Scientist: The target is a 4'-phosphopantetheinyl transferase domain-containing protein from the Parcubacteria group, possibly just one domain of it.

Target: MVGIDIIKIDRFRGFRREEYGFWRNVFTHDEWGGAFASAFPARRLAGVFACKEAVMKAVGSSYLGRFDKISVNSDTSGKPFVRLSDDDVEVSVSISHEKEYAVAFAIKIN

Starting minibinder: MSETEEERERREQRRLARAAARALKRLWREATNEEEREAVLELFAQLMEMLEANGYNPEILAEVYAEMAEEIRRNS

Predicted starting complex, target first:
């Protein structure tokens, strides 16, 4: 019902905007575009990735390994939220960064 | 005179621990019912277990615990 994930930002430092085709099963087009529009794409991609992994742990089996079923968005205040492909499952998330790592937490609300 | 490896490791540990605490505190403040608060406490327990298992300095573990305890008291 809960999940935590911690990811090194360096895993994403070599990523280039043009490489979306290799990563489209992990990141949505909007997530990718948002990351490369930001000041620090690797940091942003790490946060999205950590968030999806935390969500998978919180929700469990049907979502394990299914990055394509989870999208990470921001509301009007900049707060992250997730949308799951299926329906009635609601998850609350929190993402934080420091120099080397992105940290994400997820709780399954229902 | 440069920073020792031990001082660098402790500083790096503190940075990560504080980032994790910030994310948990946001979830605590946003929780609207007891079930959600219990979920945040479970996440905190998992974080503390993870940091301890990775050999984090006991002083840093104590700092995280104190920070979260203060947040919980403030927003109970």
């Amino acid at each position: 019902m809960v999940g935590i994930d911690i990811i090194k930002i360096d895993r994403f430092r070599g990523f280039r905007r043009e490489e979306y085709g290799f990563w489209r099963n992990v990141f949505t087009h909007d997530e990718w575009g948002g990351a490369f529009a930001s000041a620090f794409p690797a940091r942003r991609l790490a946060g999205v990735f950590a968030c999806k992994e935390a969500v998978m742990k919180a929700v469990g089996s049907s979502y394990l390994g299914r990055f394509d079923k989870i999208s990470v968005n921001s509301d009007t205040s900049g707060k992250p939220f997730v949308r799951l492909s299926d329906d009635d499952v609601e998850v609350s998330v929190s993402i934080s960064h420091e120099k080397e790592y992105a940290v994400a937490f997820a709780i399954k609300i229902n | 005179m440069s920073e020792t490896e031990e001082e660098r490791e402790r500083r790096e540990q503190r940075r990560l621990a504080r980032a994790a605490a910030r994310a948990l505190k946001r979830l605590w403040r946003e929780a609207t019912n007891e079930e959600e608060r219990e979920a945040v406490l479970e996440l905190f327990a998992q974080l503390m277990e993870m940091l301890e298992a990775n050999g984090y300095n006991p002083e840093i573990l104590a700092e995280v615990y104190a920070e979260m305890a203060e947040e919980i008291r403030r927003n109970s």

Colleague: The structures and binding effects here are a model's predictions, presumably reasonable but not measured.

Scientist: What does M68F do? The binder's M68, in helix 3, has no steady contact with the target.

Colleague: Predicted binding is sharply reduced. The phenylalanine makes no steady contact either, so the interface offers no explanation. Perhaps the ring disturbs the binder's own packing.

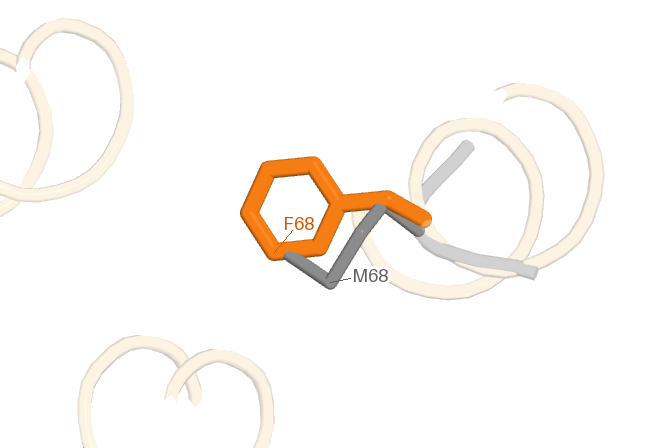
M68F, with no target residue close enough to draw; close-ups show old side chains gray, new ones orange and target residues blue. Dashes in these pictures mark polar contacts in a single prediction; a bond that most other predictions lack is treated as absent in the text.

Scientist: And E36M, in helix 2, where the glutamate grazes the target's I107 and I109?

Colleague: The modelled interaction gets much weaker. Methionine brushes the target's S92 and I107. Elsewhere, the salt bridge to target E98 passes from binder R15 to R22, and binder A23 stops packing on target S94. The cost may lie in that shift along helix 1.

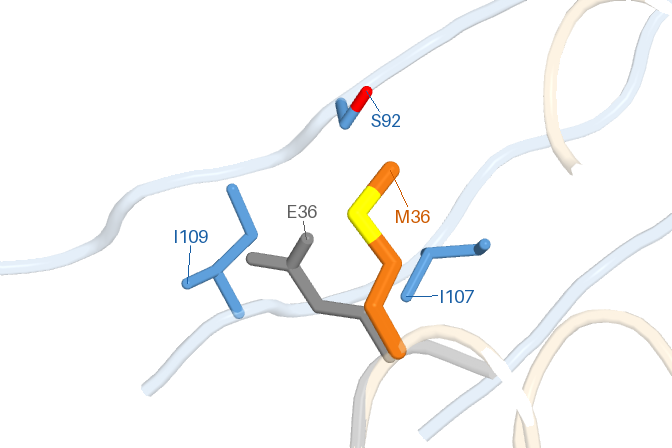
E36M beside target S92, I107 and I109.

Scientist: A19D+L24I changes helix 1. A19 lies against the target's E98 and hydrogen-bonds through its backbone to S96, while L24 rests on the target's F105.

Colleague: Predicted binding is greatly reduced, with no reliable placement for the binder. Aspartate could repel E98, and isoleucine's branching could spoil the fit on F105, but their effects can't be separated.

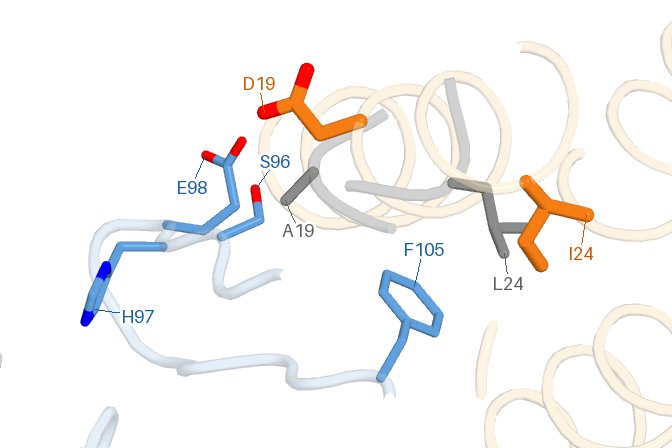
A19D+L24I with target S96, H97, E98 and F105.

Scientist: What about R22E+E36K? R22, in helix 1, hydrogen-bonds to the target's S96 and H97 backbone, and E36 makes its light touch.

Colleague: This mutant's modelled interaction is far weaker. E22 holds no steady contact, and K36 only skims the target's S92 and I107. A new negative charge near target E98 might hurt, though either substitution could be responsible.

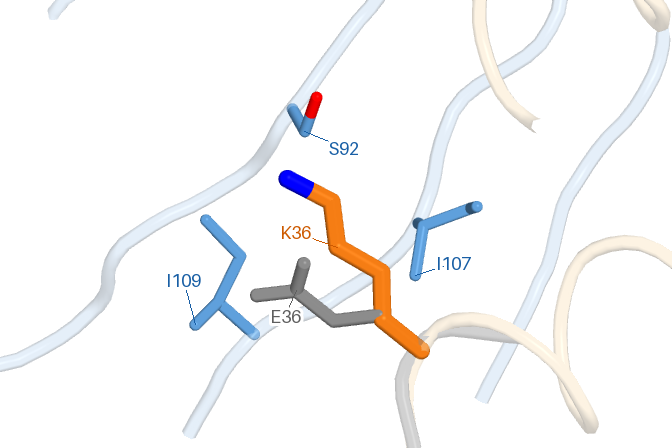
E36K near target S92, I107 and I109.

Scientist: Next is E12T+L47V. E12, in helix 1, sits near the target's like-charged E100, and L47, in helix 2, packs against its I4.

Colleague: Predicted binding is heavily reduced, and the binder's position becomes uncertain. Valine may be too short to cover I4, although threonine, a poor helix former, could contribute.

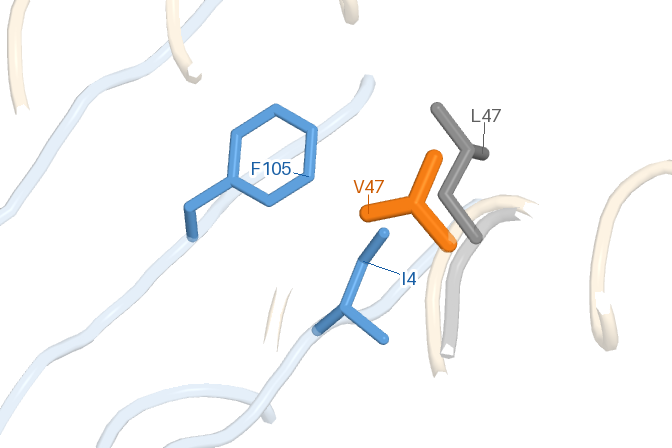
L47V with target I4 and F105.

Scientist: How does E36V+A39Y fare? Both are in helix 2, where A39 rests on the target's I107 and E36 just reaches it.

Colleague: The modelled interaction weakens greatly. Y39 packs on the target's V2 and I107, and V36 grazes I107, but binder R15 and A23 lose their packing on target K99 and S94, respectively. The pair may gain local contact by nudging helix 1 out of place.

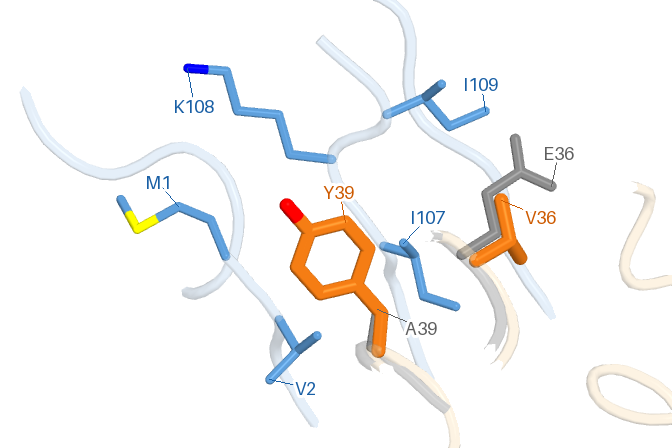
E36V+A39Y with target M1, V2, I107, K108 and I109.

Scientist: And E36D+L43Q? Alongside E36's faint contacts, L43 in helix 2 nestles against the target's V2, G3, F105 and I107.

Colleague: Predicted binding is reduced by a wide margin, and no dependable complex emerges. A polar amide probably suits that hydrophobic patch poorly, though the aspartate may share the blame.

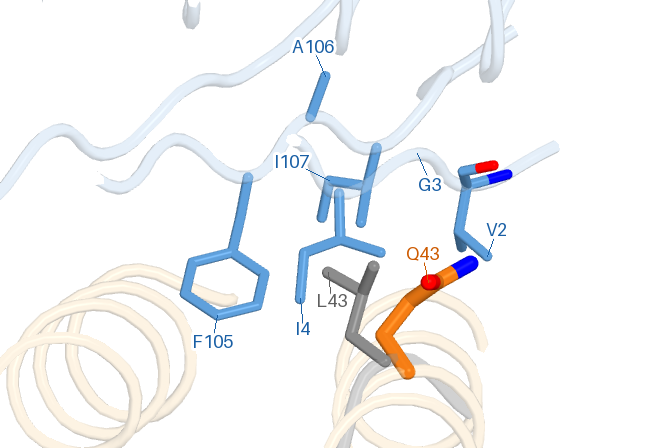
L43Q laid onto the reference pose, with target V2, G3, I4, F105, A106 and I107.

Scientist: What happens with A20P, where the helix 1 alanine lies on the target's F105?

Colleague: The modelled interaction becomes much weaker, without a trustworthy pose. Proline lacks the backbone NH that a helix needs, so it likely distorts this one in the middle of its binding face.

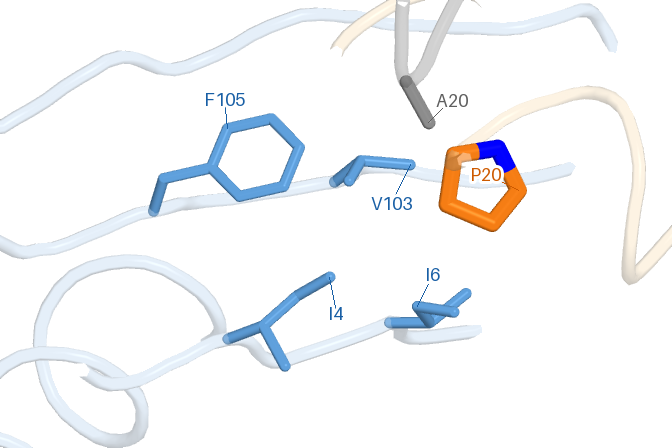
A20P with target I4, I6, V103 and F105.

Scientist: T32K is in the loop between helices 1 and 2, where threonine has no steady target contact.

Colleague: Predicted binding is improved, and this mutant becomes the reference. Lysine has no steady contact either, so any benefit is presumably indirect, perhaps through the loop's shape or the binder's charge.

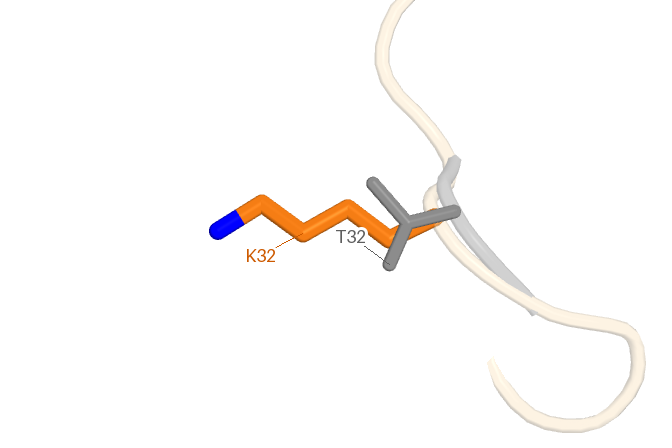
T32K, with no target residue near enough to draw.

Scientist: Building on T32K, what does R15E+L27H do in helix 1? R15 packs on the target's E98 and K99 and forms a salt bridge with E98. L27 covers the target's V93, S94 and F105.

Colleague: There is a steep reduction in predicted binding, and the binder has no clear placement. Glutamate would turn attraction to E98 into repulsion, and histidine would bring polarity against F105. Either might suffice.

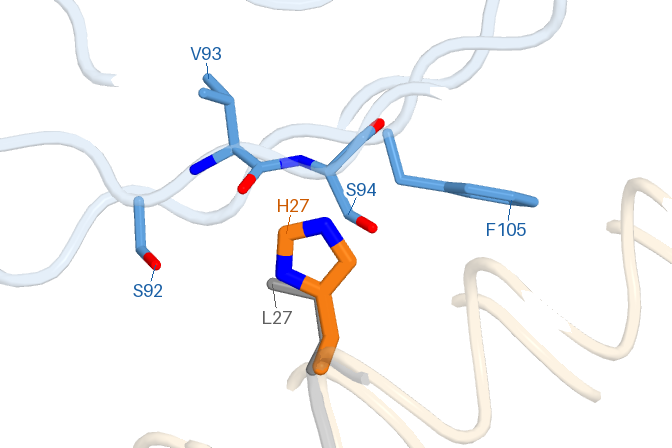
L27H laid onto the reference pose, with target S92, V93, S94 and F105.

Scientist: And L27F+E42K? That replaces the same leucine, plus a helix 2 glutamate resting on the target's V2.

Colleague: The modelled interaction gets far weaker, leaving the pose unresolved. Phenylalanine is hydrophobic but may be the wrong shape here, and the charge reversal at 42 could matter too.

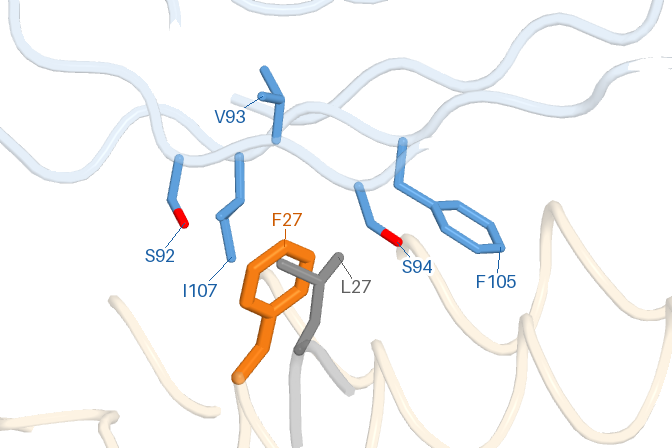
L27F with target S92, V93, S94, F105 and I107.

Scientist: What about L43A alone, at the leucine touching the target's V2, G3, F105 and I107?

Colleague: Predicted binding is drastically reduced, with no convincing pose. A methyl group probably leaves a gap where leucine filled the patch.

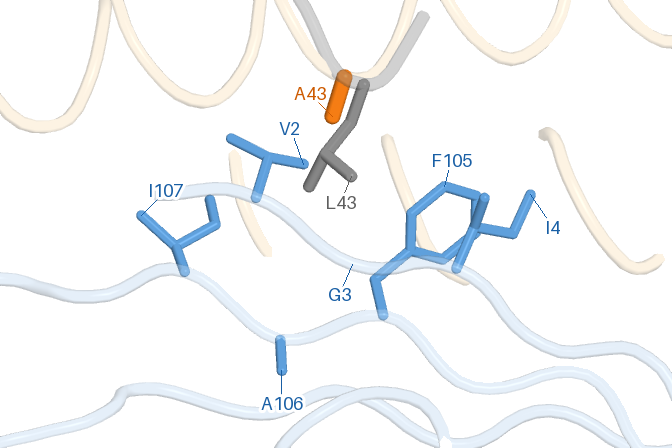
L43A with target V2, G3, I4, F105, A106 and I107.

Scientist: And L43Y, at that same patch?

Colleague: Again the modelled interaction is much weaker and the placement unreliable. Tyrosine may be too bulky. With smaller, larger and polar replacements all faring poorly, the site seems to need both leucine's size and its hydrophobicity.

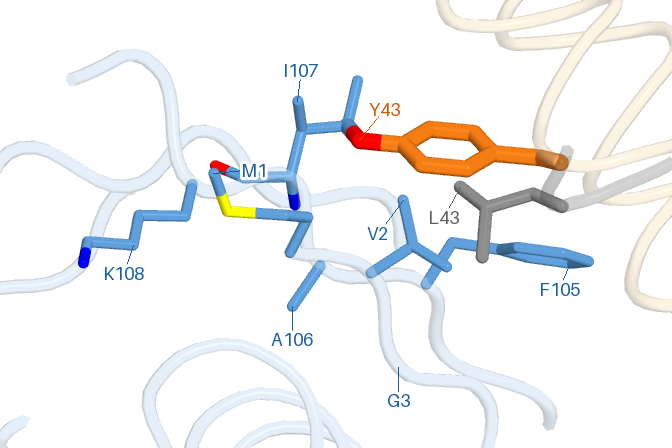
L43Y with target M1, V2, G3, F105, A106, I107 and K108.

Scientist: A23L comes next, in helix 1. The alanine sits against the target's S94 and F105, with a backbone hydrogen bond to S94.

Colleague: Predicted binding is severely reduced, and the model can't place the binder with confidence. Helix 1 lies close to the target's strands here, so leucine probably has no room.

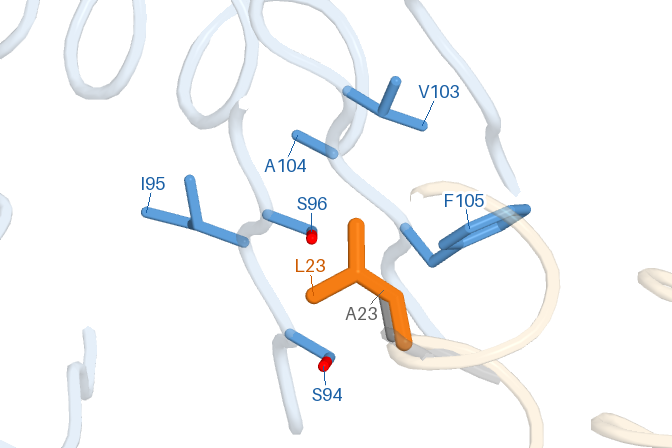
A23L laid onto the reference pose, with target S94, I95, S96, V103, A104 and F105.

Scientist: How about M50R+Y65R? M50, in helix 2, packs on the target's I4 and I6, while Y65, in helix 3, has no steady target contact.

Colleague: The modelled interaction gets stronger, making this the reference, with T32K retained. R50 gives up that packing and sits near the target's like-charged K57, and R65 makes no steady contact. These contacts don't explain the gain, and neither substitution can be credited alone.

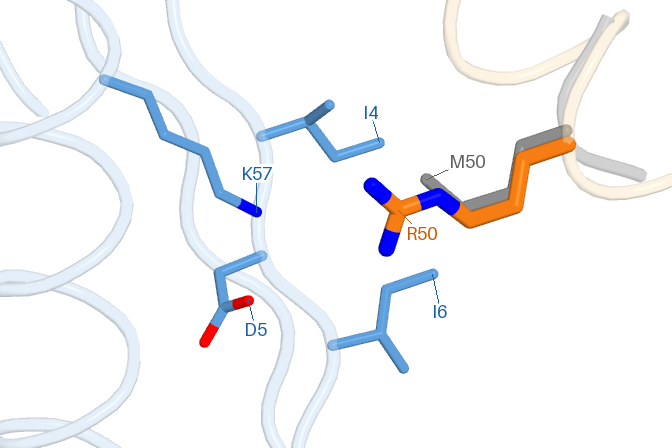
M50R with target I4, D5, I6 and K57.

Scientist: From there, what does A19Y+L27I do? A19 still meets the target's S96 and E98, and L27 now covers its S94, F105 and I107.

Colleague: It greatly reduces predicted binding, and no reliable pose remains. Tyrosine may crowd the close approach at 19, or isoleucine may fit less well than leucine. Both positions have only been changed in pairs, so the cause stays open.

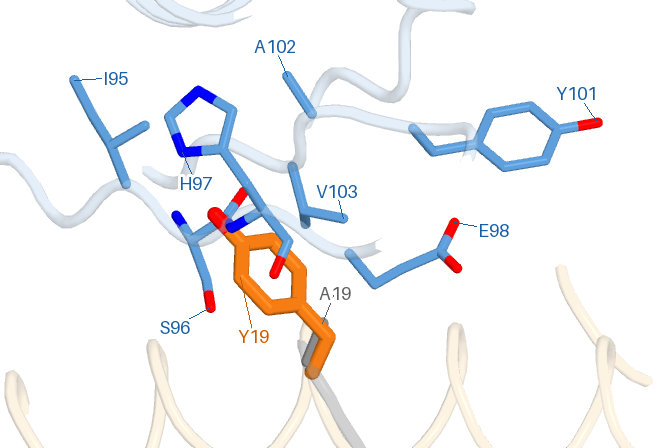
A19Y laid onto the reference pose, with target I95, S96, H97, E98, Y101, A102 and V103.

Scientist: And E12R+A66R? E12 is near the target's negative E100, and A66, in helix 3, has no steady target contact.

Colleague: Predicted binding is essentially unchanged, so the reference stays. R12 only brushes E100, and R66 makes no steady contact. The like-charge pairing at this edge may have cost little to begin with.

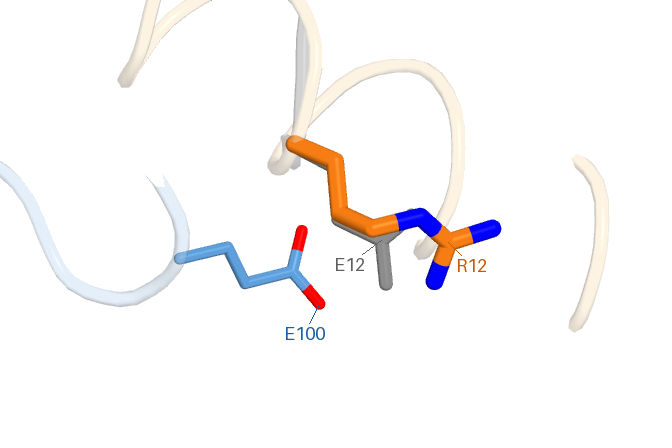
E12R beside target E100.

Scientist: What of R22M? In the current reference, the arginine hydrogen-bonds to the backbone of the target's H97.

Colleague: The modelled interaction stays about the same, and the substitution isn't kept. Methionine loses that bond and just grazes the target's S96. The bond therefore looks dispensable, suggesting that R22E+E36K suffered from something else, perhaps its charges.

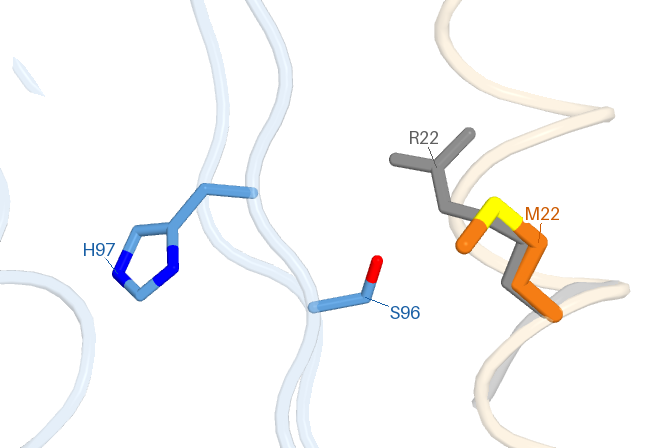
R22M with target S96 and H97.

Scientist: And E36Q, with the glutamate now packing on the target's I109?

Colleague: Predicted binding holds roughly level, leaving the reference in place. Glutamine packs on I109 too. Glutamate's length and polar tip may matter more than its charge, though the other substitutions here were made on the starting design, mostly in pairs.

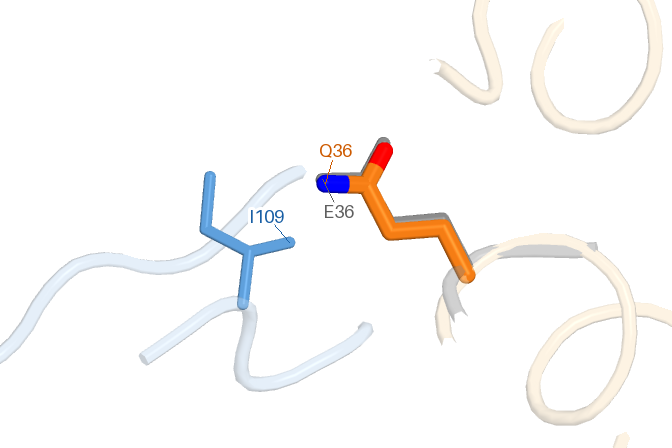
E36Q beside target I109.

Scientist: Which design comes out best overall?

Colleague: T32K+M50R+Y65R, whose predicted binding is greatly improved over the start, with a confidently modelled interface.

Its sequence is: MSETEEERERREQRRLARAAARALKRLWREAKNEEEREAVLELFAQLMERLEANGYNPEILAEVRAEMAEEIRRNS

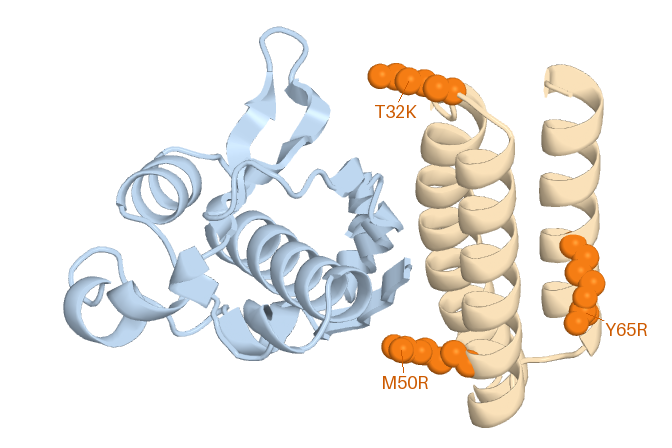
The final complex, with the target pale blue, the binder pale orange and side chains that differ from the start as orange spheres.

Scientist: So what does this target want from a binder?

Colleague: The predictions favor two helices lying closely across its strands, around target F105. Binder L43 has the clearest case, as a medium-sized hydrophobic side chain filling the patch at target V2, G3, F105 and I107. Binder A23 should stay small, and A20 helix-friendly. Paired substitutions suggest, less firmly, keeping alanine at 19 and 39 and leucine at 24, 27 and 47.

Around that core, the best model has binder R15 and E30 forming salt bridges with target E98 and K79, respectively, and binder R26 hydrogen-bonding to target S94 and I95, though none is tested alone. Binder positions 12 and 22 allow some change, and 36 accepts glutamate or glutamine. The predicted gains come with basic residues outside the core, for reasons the contacts don't reveal.

The predictions argue against proline in helix 1, bulk where it hugs the target, resizing L43 and phenylalanine at binder position 68. More tentatively, they disfavor polar groups on the hydrophobic patch and acidic residues facing target E98.